# Reading the interface between a minibinder and RelE

The target is RelE, the toxin of a bacterial addiction module. Its binding site spans charged and aromatic strand residues, a glycine-rich loop, and a helix with the loop leading into it.

Target sequence: MKPIKFVATALDDLREFPLVVRRECGYQLDRAQHGLEPADWKAMPGVGLGVREIRVRDHTGAFRVIYAAKLADYVYVLHCFQKKSQKTSAADLNLAAKRLAQVVAEIKEGER

Starting minibinder, 64 residues: MSKELKKLAKIIYKAMKKAGYFDDKETKKKGKELEKFLKKLAKKYGSENVALTTRYVEEKEEQQ

Folding the sequences together gives this model.
Amino acid sequence: MKPIKFVATALDDLREFPLVVRRECGYQLDRAQHGLEPADWKAMPGVGLGVREIRVRDHTGAFRVIYAAKLADYVYVLHCFQKKSQKTSAADLNLAAKRLAQVVAEIKEGER
Amino acid sequence: MSKELKKLAKIIYKAMKKAGYFDDKETKKKGKELEKFLKKLAKKYGSENVALTTRYVEEKEEQQ
């Protein structure tokens, strides 16, 4: 089972989700930690290869958790947000990509 | 080369459209097939080029 690392504000953002949504996201992240697929997910190739988004919804809206499970020994949670339109916005994609770059840089520095 | 990146963008667009990516209707099977295909492309074009080109395709499609 891989441990989770929340990047930057991702944990705080997840904690702002409605309780039912947050608990479901936690369950799906637990599945990812065991090498299983979330029940509802989308490939996020614009962020990076192997990056996926967990999709959860309730009566208030659609919520997303962008994560990387195959980067190192961790599941990295890059970005948690409520979806405002049919498509994930460029701002959310860019933020996740920026955070992935930070994680990769930190991993490479640790390998020195 | 600009010619190679334009070719790459066309290939990626078609794969994403086939997977139902743009209208958020991809199945888990289609999502895995898309991931595998893009990993194969990354061996030829480089992982960063594939990711950047994919983001370009997404941004272009969003503007429509």

All structures and binding outcomes here come from computation, and none has been measured. Each mutant is made from and compared with the current lead, the best design so far. Mutated positions always belong to the binder.

## Helix 3 and the glycine-rich loop

Q: What does A to G at position 51, in helix 3, do?

A: It gives a far poorer predicted binder. Alanine grazes target P45, G46 and G48, while the mutant cannot be placed reliably. Glycine may loosen the helix.

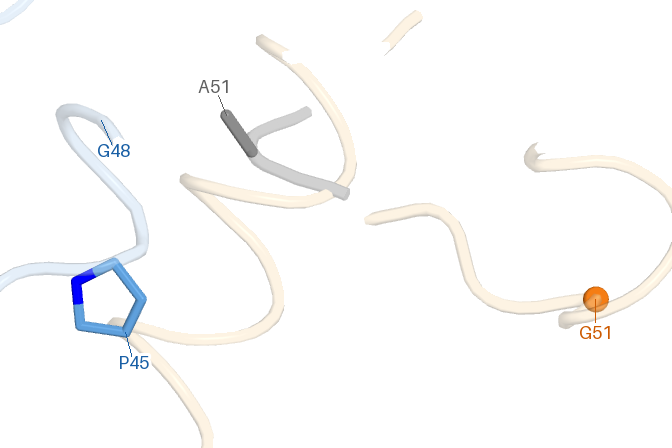
A to G at position 51, overlaid on the lead's pose near target P45 and G48, with the old side chain gray, the new orange and the target blue. Only one of the repeated predictions is pictured each time, with dashes for its possible hydrogen bonds; the text goes by what most predictions agree on, which may be fewer bonds.

Q: How does T to M at position 54, also in helix 3, fare?

A: This is a poorer predicted binder. Threonine rests against target P45 and G46, and with methionine no dependable complex emerges. The longer side chain may not fit.

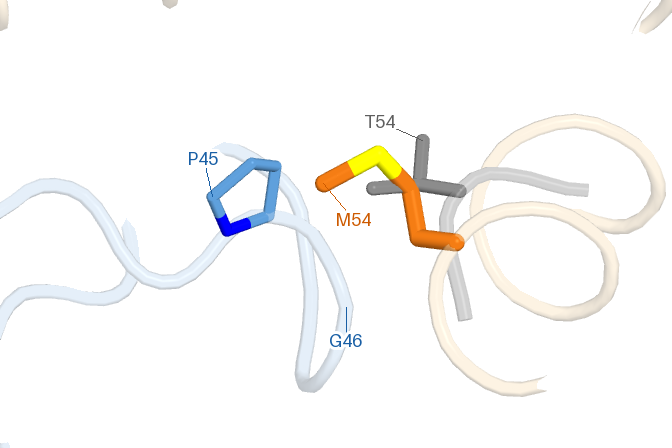
T to M at position 54, beside target P45 and G46.

Q: What about V to E at position 50, in the same helix?

A: A far poorer predicted binder results. Valine brushes target L49, and the mutant's placement is uncertain. Charge may be unwelcome in this nonpolar spot.

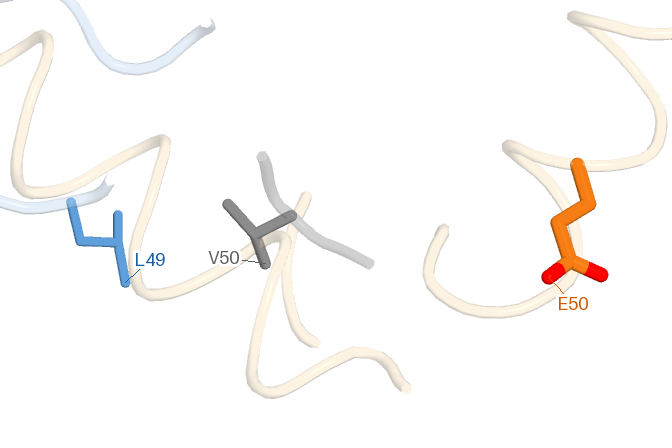
V to E at position 50, overlaid on the lead's pose near target L49.

## Around the target's strands and adjoining loop

Q: What follows from E to Y at loop position 26, K to L at position 28 in helix 2, and T to D at position 54?

A: The mutant is a far poorer predicted binder, with no reliable pose. Leucine cannot reproduce lysine's hydrogen bonds to the backbone of target P38 and A39, and aspartate would bring charge beside target P45. Binder E26 has only glancing contacts to lose, but blame cannot be apportioned.

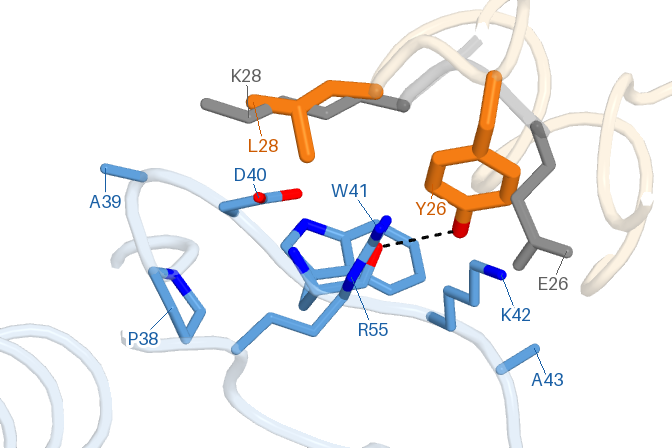
K to L at position 28 and E to Y at position 26, near target A39, W41 and K42.

Q: Does G to Y at position 31, in helix 2, matter?

A: It makes a comparable predicted binder and is not kept. Tyrosine lies against target W41, K42 and A43, where glycine offers little, but binder Y21 loses its backbone hydrogen bond to target K42. The effects may cancel.

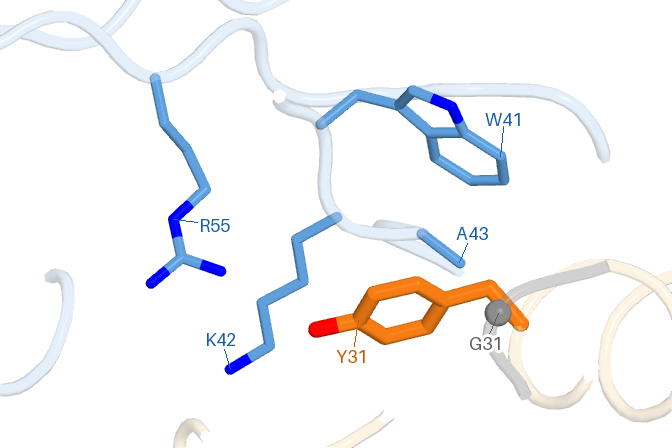
G to Y at position 31, beside target W41, K42 and A43.

Q: What happens with D to W at loop position 24 and K to W at position 28?

A: The pair yields a poorer predicted binder, whose position on the target is unresolved. Tryptophan cannot replace aspartate's salt bridges to target K42, R55, R64 and K83, and probably forfeits lysine's hydrogen bonds too.

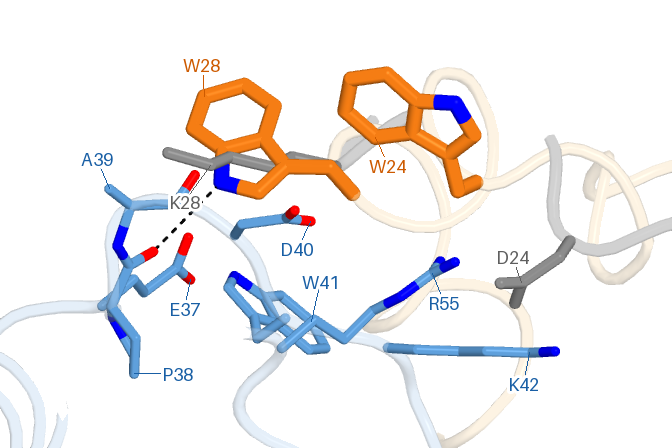
D to W at position 24 and K to W at position 28, near target W41, K42 and R55.

Q: How does A to I at position 51 compare?

A: It is a better predicted binder and becomes the current lead. Isoleucine settles against target G48 and L49, and binder R55 gains a hydrogen bond to the backbone of target G46. Considered alongside glycine, this suggests that nonpolar bulk fills a gap here.

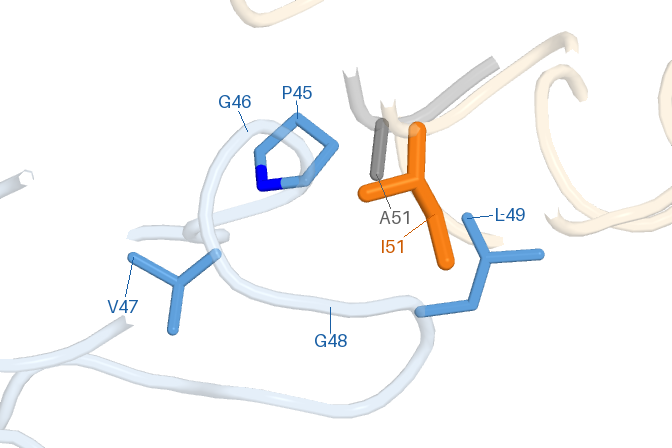
A to I at position 51, beside target G48 and L49.

## The flanks of the loop and the target's helix

Q: What comes of E to Y at position 35, in helix 2, with R to F at position 55, in helix 3?

A: Together they make a far poorer predicted binder that finds no convincing pose. The rings cannot supply glutamate's salt bridge to target R52 or arginine's hydrogen bond to target G46. Either loss could matter.

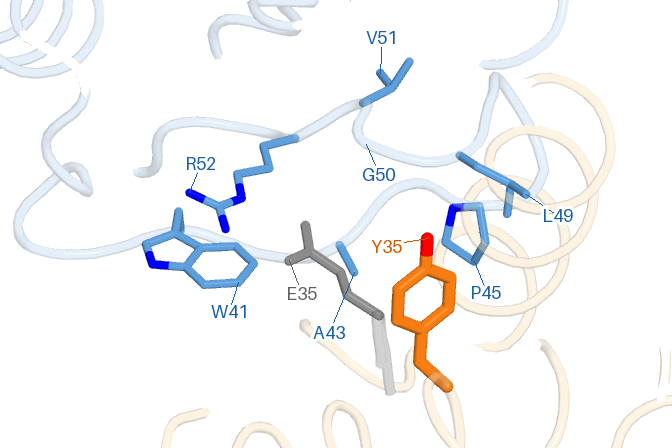
E to Y at position 35, overlaid on the lead's pose near target W41, A43 and R52.

Q: And E to D at position 59, in helix 3?

A: This is a far poorer predicted binder, with no trustworthy placement. Glutamate only skims target N94, so the contacts do not explain it. Aspartate's weaker preference for helices may contribute.

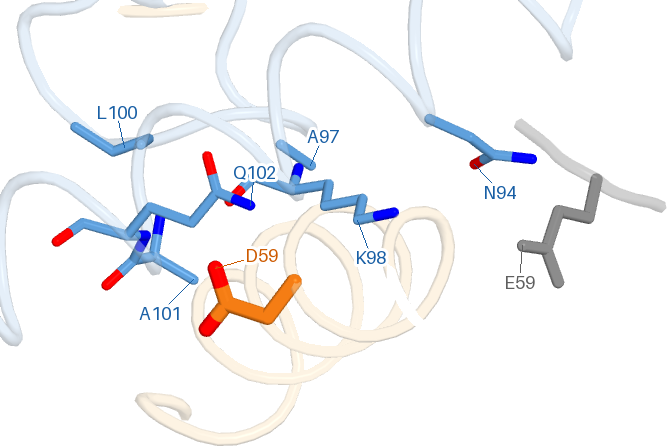
E to D at position 59, overlaid on the lead's pose near target N94 and A97.

Q: What do K to E at position 39, in helix 2, and T to S at position 54 do?

A: They produce a better predicted binder, and both carry forward. Glutamate removes a positive charge beside target K70, plausibly easing repulsion. Serine holds target P45 but loses G46. Binder Y21 also gains a hydrogen bond to target A43, and binder R55 reaches target L93. Neither mutation is tested alone.

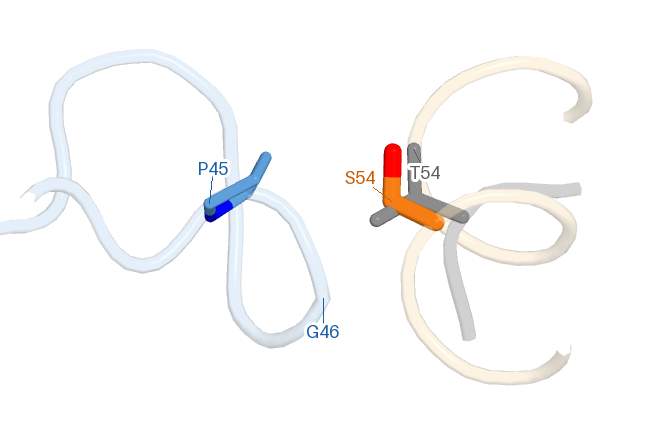
T to S at position 54, beside target P45 and G46.

Q: How about K to L at position 32 in helix 2, plus E to D at position 58 and E to L at position 62 in helix 3?

A: The predicted binder is about as good, so the current lead stays. Position 32 loses its salt bridge to target E37, position 58 still meets target L93, and position 62 trades a hydrogen bond to target A90 for nonpolar contact. A salt bridge gained between binder D24 and target R64 may compensate.

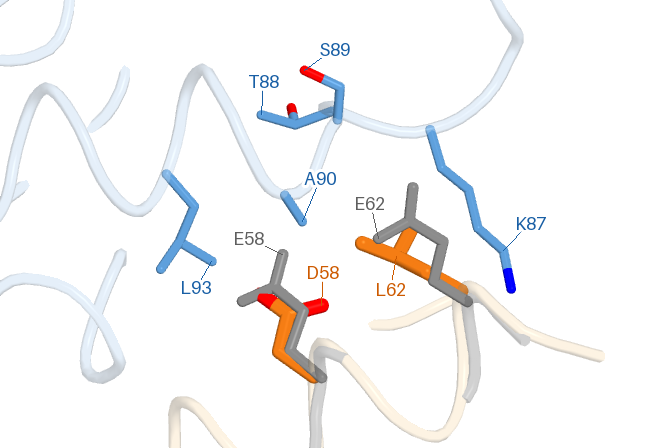
E to D at position 58 and E to L at position 62, near target K87, A90 and L93.

Q: What is the effect of S to E at position 47, in helix 3?

A: The result is a similar predicted binder and is set aside. Glutamate leans on target L49, which serine hardly reaches, and the backbone of binder E26 gains a hydrogen bond to target R55. These additions appear insufficient alone.

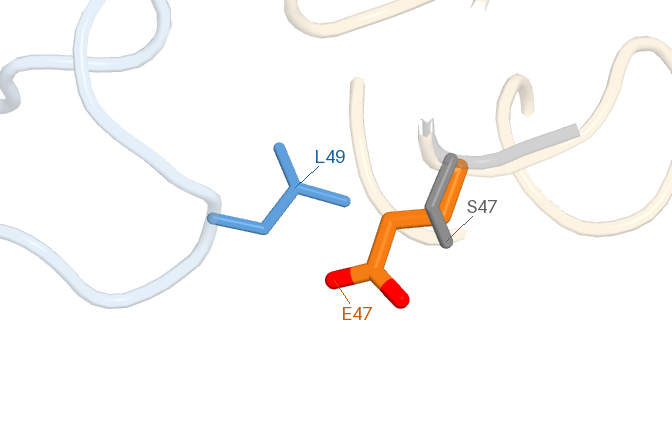
S to E at position 47, beside target L49.

Q: What if S to E at position 47 accompanies S to T at position 54 and E to A at position 58?

A: A far better predicted binder emerges and becomes the current lead. Glutamate meets target L49, threonine regains target G46, and alanine largely withdraws from target L93. Binder D24 adds a salt bridge to target R64, although binder Y21 loses contacts. Since the mutation at 47 is neutral alone, the gain probably involves the others or the combination.

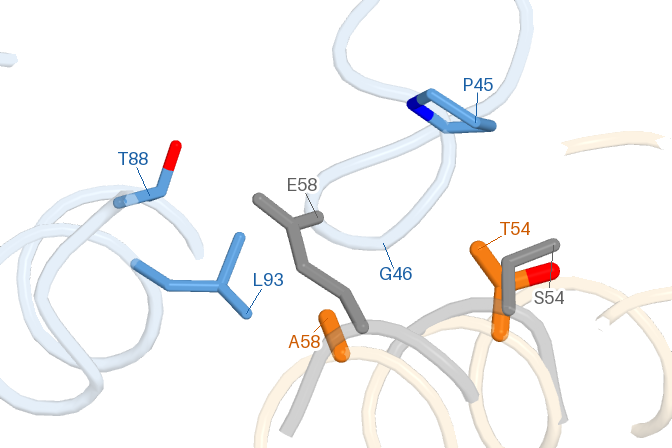
S to T at position 54 and E to A at position 58, near target P45, G46 and L93.

## Charged side chains across the interface

Q: How do F to Y at loop position 22 and K to R at position 28 fare?

A: They give a far poorer predicted binder. Arginine preserves lysine's contacts with target A39 and W41, while tyrosine loses phenylalanine's faint touch on target Q86 and K87. Farther away, binder R55 leaves target L93 and binder Q64 loses its hydrogen bond to target K87. The local changes hardly explain so large a drop.

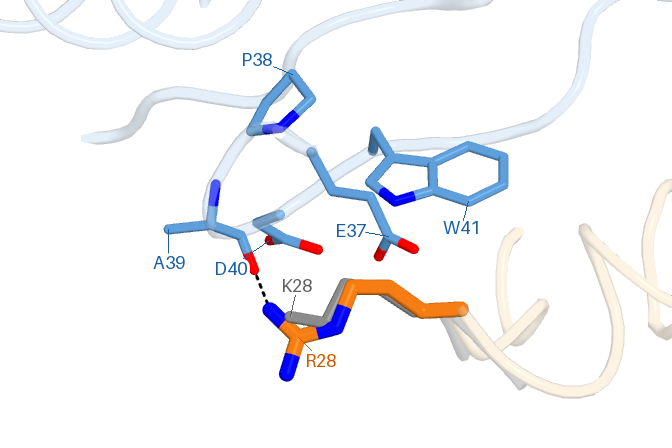
K to R at position 28, beside target A39 and W41.

Q: What about D to R at loop position 23 with R to K at position 55?

A: This mutant is a far poorer predicted binder. Position 23 loses a slight contact with target Q86. Lysine hydrogen bonds to target N94 instead of G46 and leaves target L93, while binder D24 loses its salt bridge to target R64. Added positive charge near the target's basic patch may also hurt.

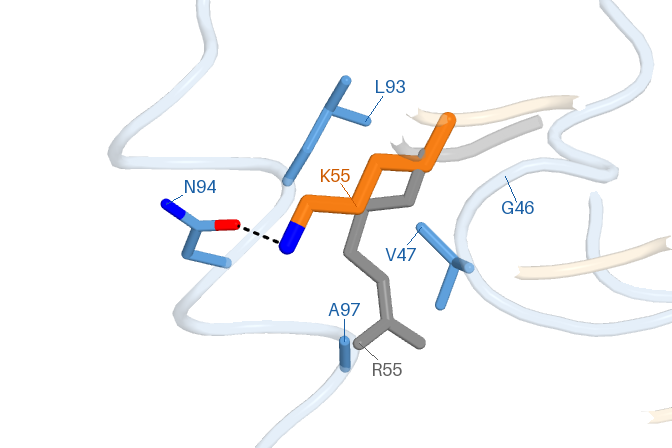
R to K at position 55, near target G46, L93 and N94.

Q: What results from E to M at position 26, K to E at position 28 and R to F at position 55?

A: The three make a far poorer predicted binder with no settled pose. The original side chains hydrogen bond to the target backbone at A43, A39 and G46 respectively, and the replacements are ill suited to those roles.

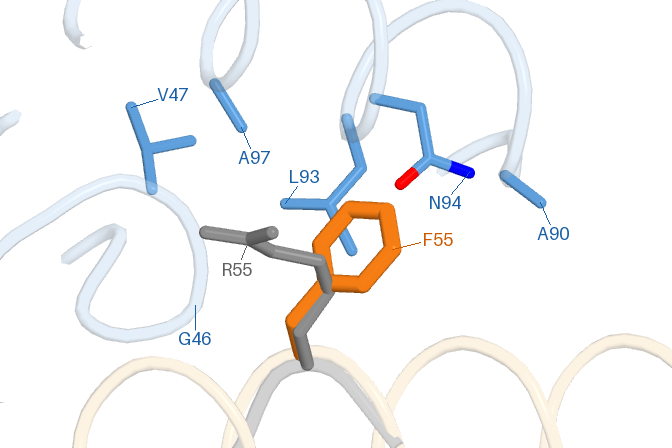
R to F at position 55, overlaid on the lead's pose near target G46 and L93.

Q: How do K to W at position 32, T to S at position 54 and E to Q at position 61, in helix 3, compare?

A: A poorer predicted binder results. Tryptophan keeps target W41 but loses the salt bridge to target E37, serine gives up target G46, and position 61 loses its backbone hydrogen bond to target K87. Serine also appears in an earlier lead, so it cannot simply be blamed.

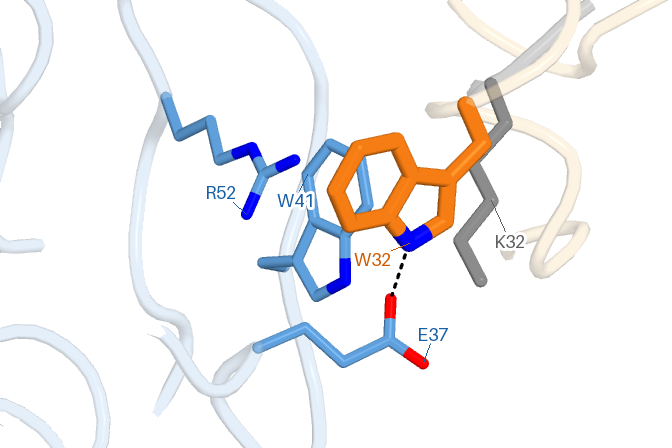
K to W at position 32, beside target E37 and W41.

Q: What happens with E to Y at position 39, I to H at position 51 and R to V at position 55?

A: The combination is a far poorer predicted binder. Tyrosine exchanges a salt bridge to target K70 for contacts with target L49 and G50. Histidine and valine scarcely reach the loop that isoleucine and arginine grip, and binder D24 loses its bonds to target R55. These losses seem to outweigh the new contacts.

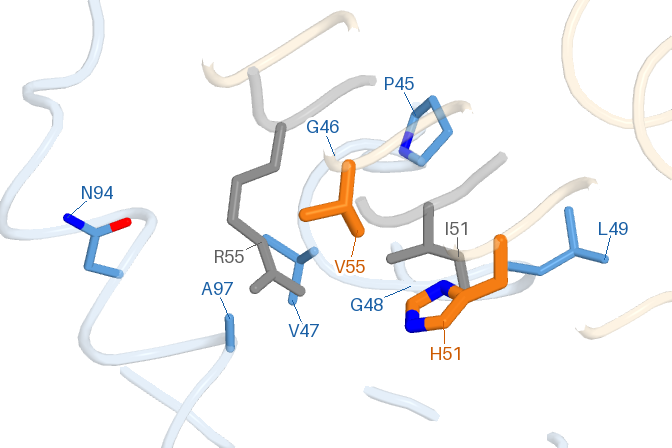
I to H at position 51 and R to V at position 55, near target G46, G48 and L49.

## The whole interface

The best design overall combines K to E at position 39, S to E at position 47, A to I at position 51 and E to A at position 58. It is a far better predicted binder than the start, with a confidently modelled interface.

Its sequence: MSKELKKLAKIIYKAMKKAGYFDDKETKKKGKELEKFLEKLAKKYGEENVILTTRYVAEKEEQQ

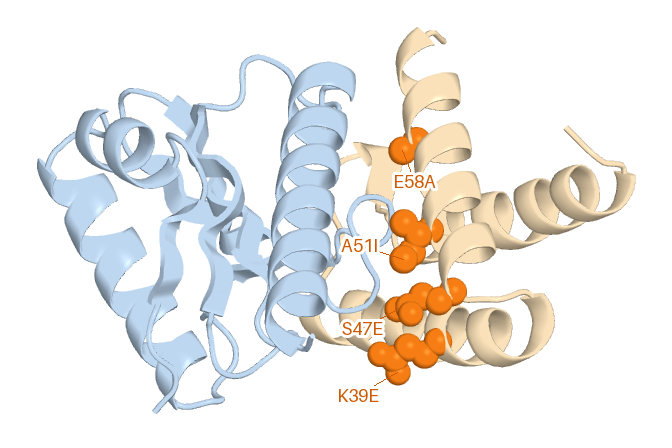
The final complex, with the target pale blue, the binder pale orange and side chains that differ from the start as orange spheres.

The predictions favor a close fit along the target's loop from P45 to L49: nonpolar binder L38 and I51, a compact threonine at 54, and an arginine at 55 that reaches both the G46 backbone and L93 of the target.

Around this, they favor complementary charges. Binder D24 faces target K42, R55 and R64, while binder K32, E35 and E39 pair with target E37, R52 and K70 respectively. Binder E26 and K28 add hydrogen bonds to the target backbone. Support for these residues and binder R55 comes from contacts and combined mutations, so their individual worth is uncertain.

The predictions disfavor glycine at 51, methionine at 54, glutamate at 50 and aspartate at 59, as well as combinations that replace binder K28 or R55, even when that residue's charge is preserved.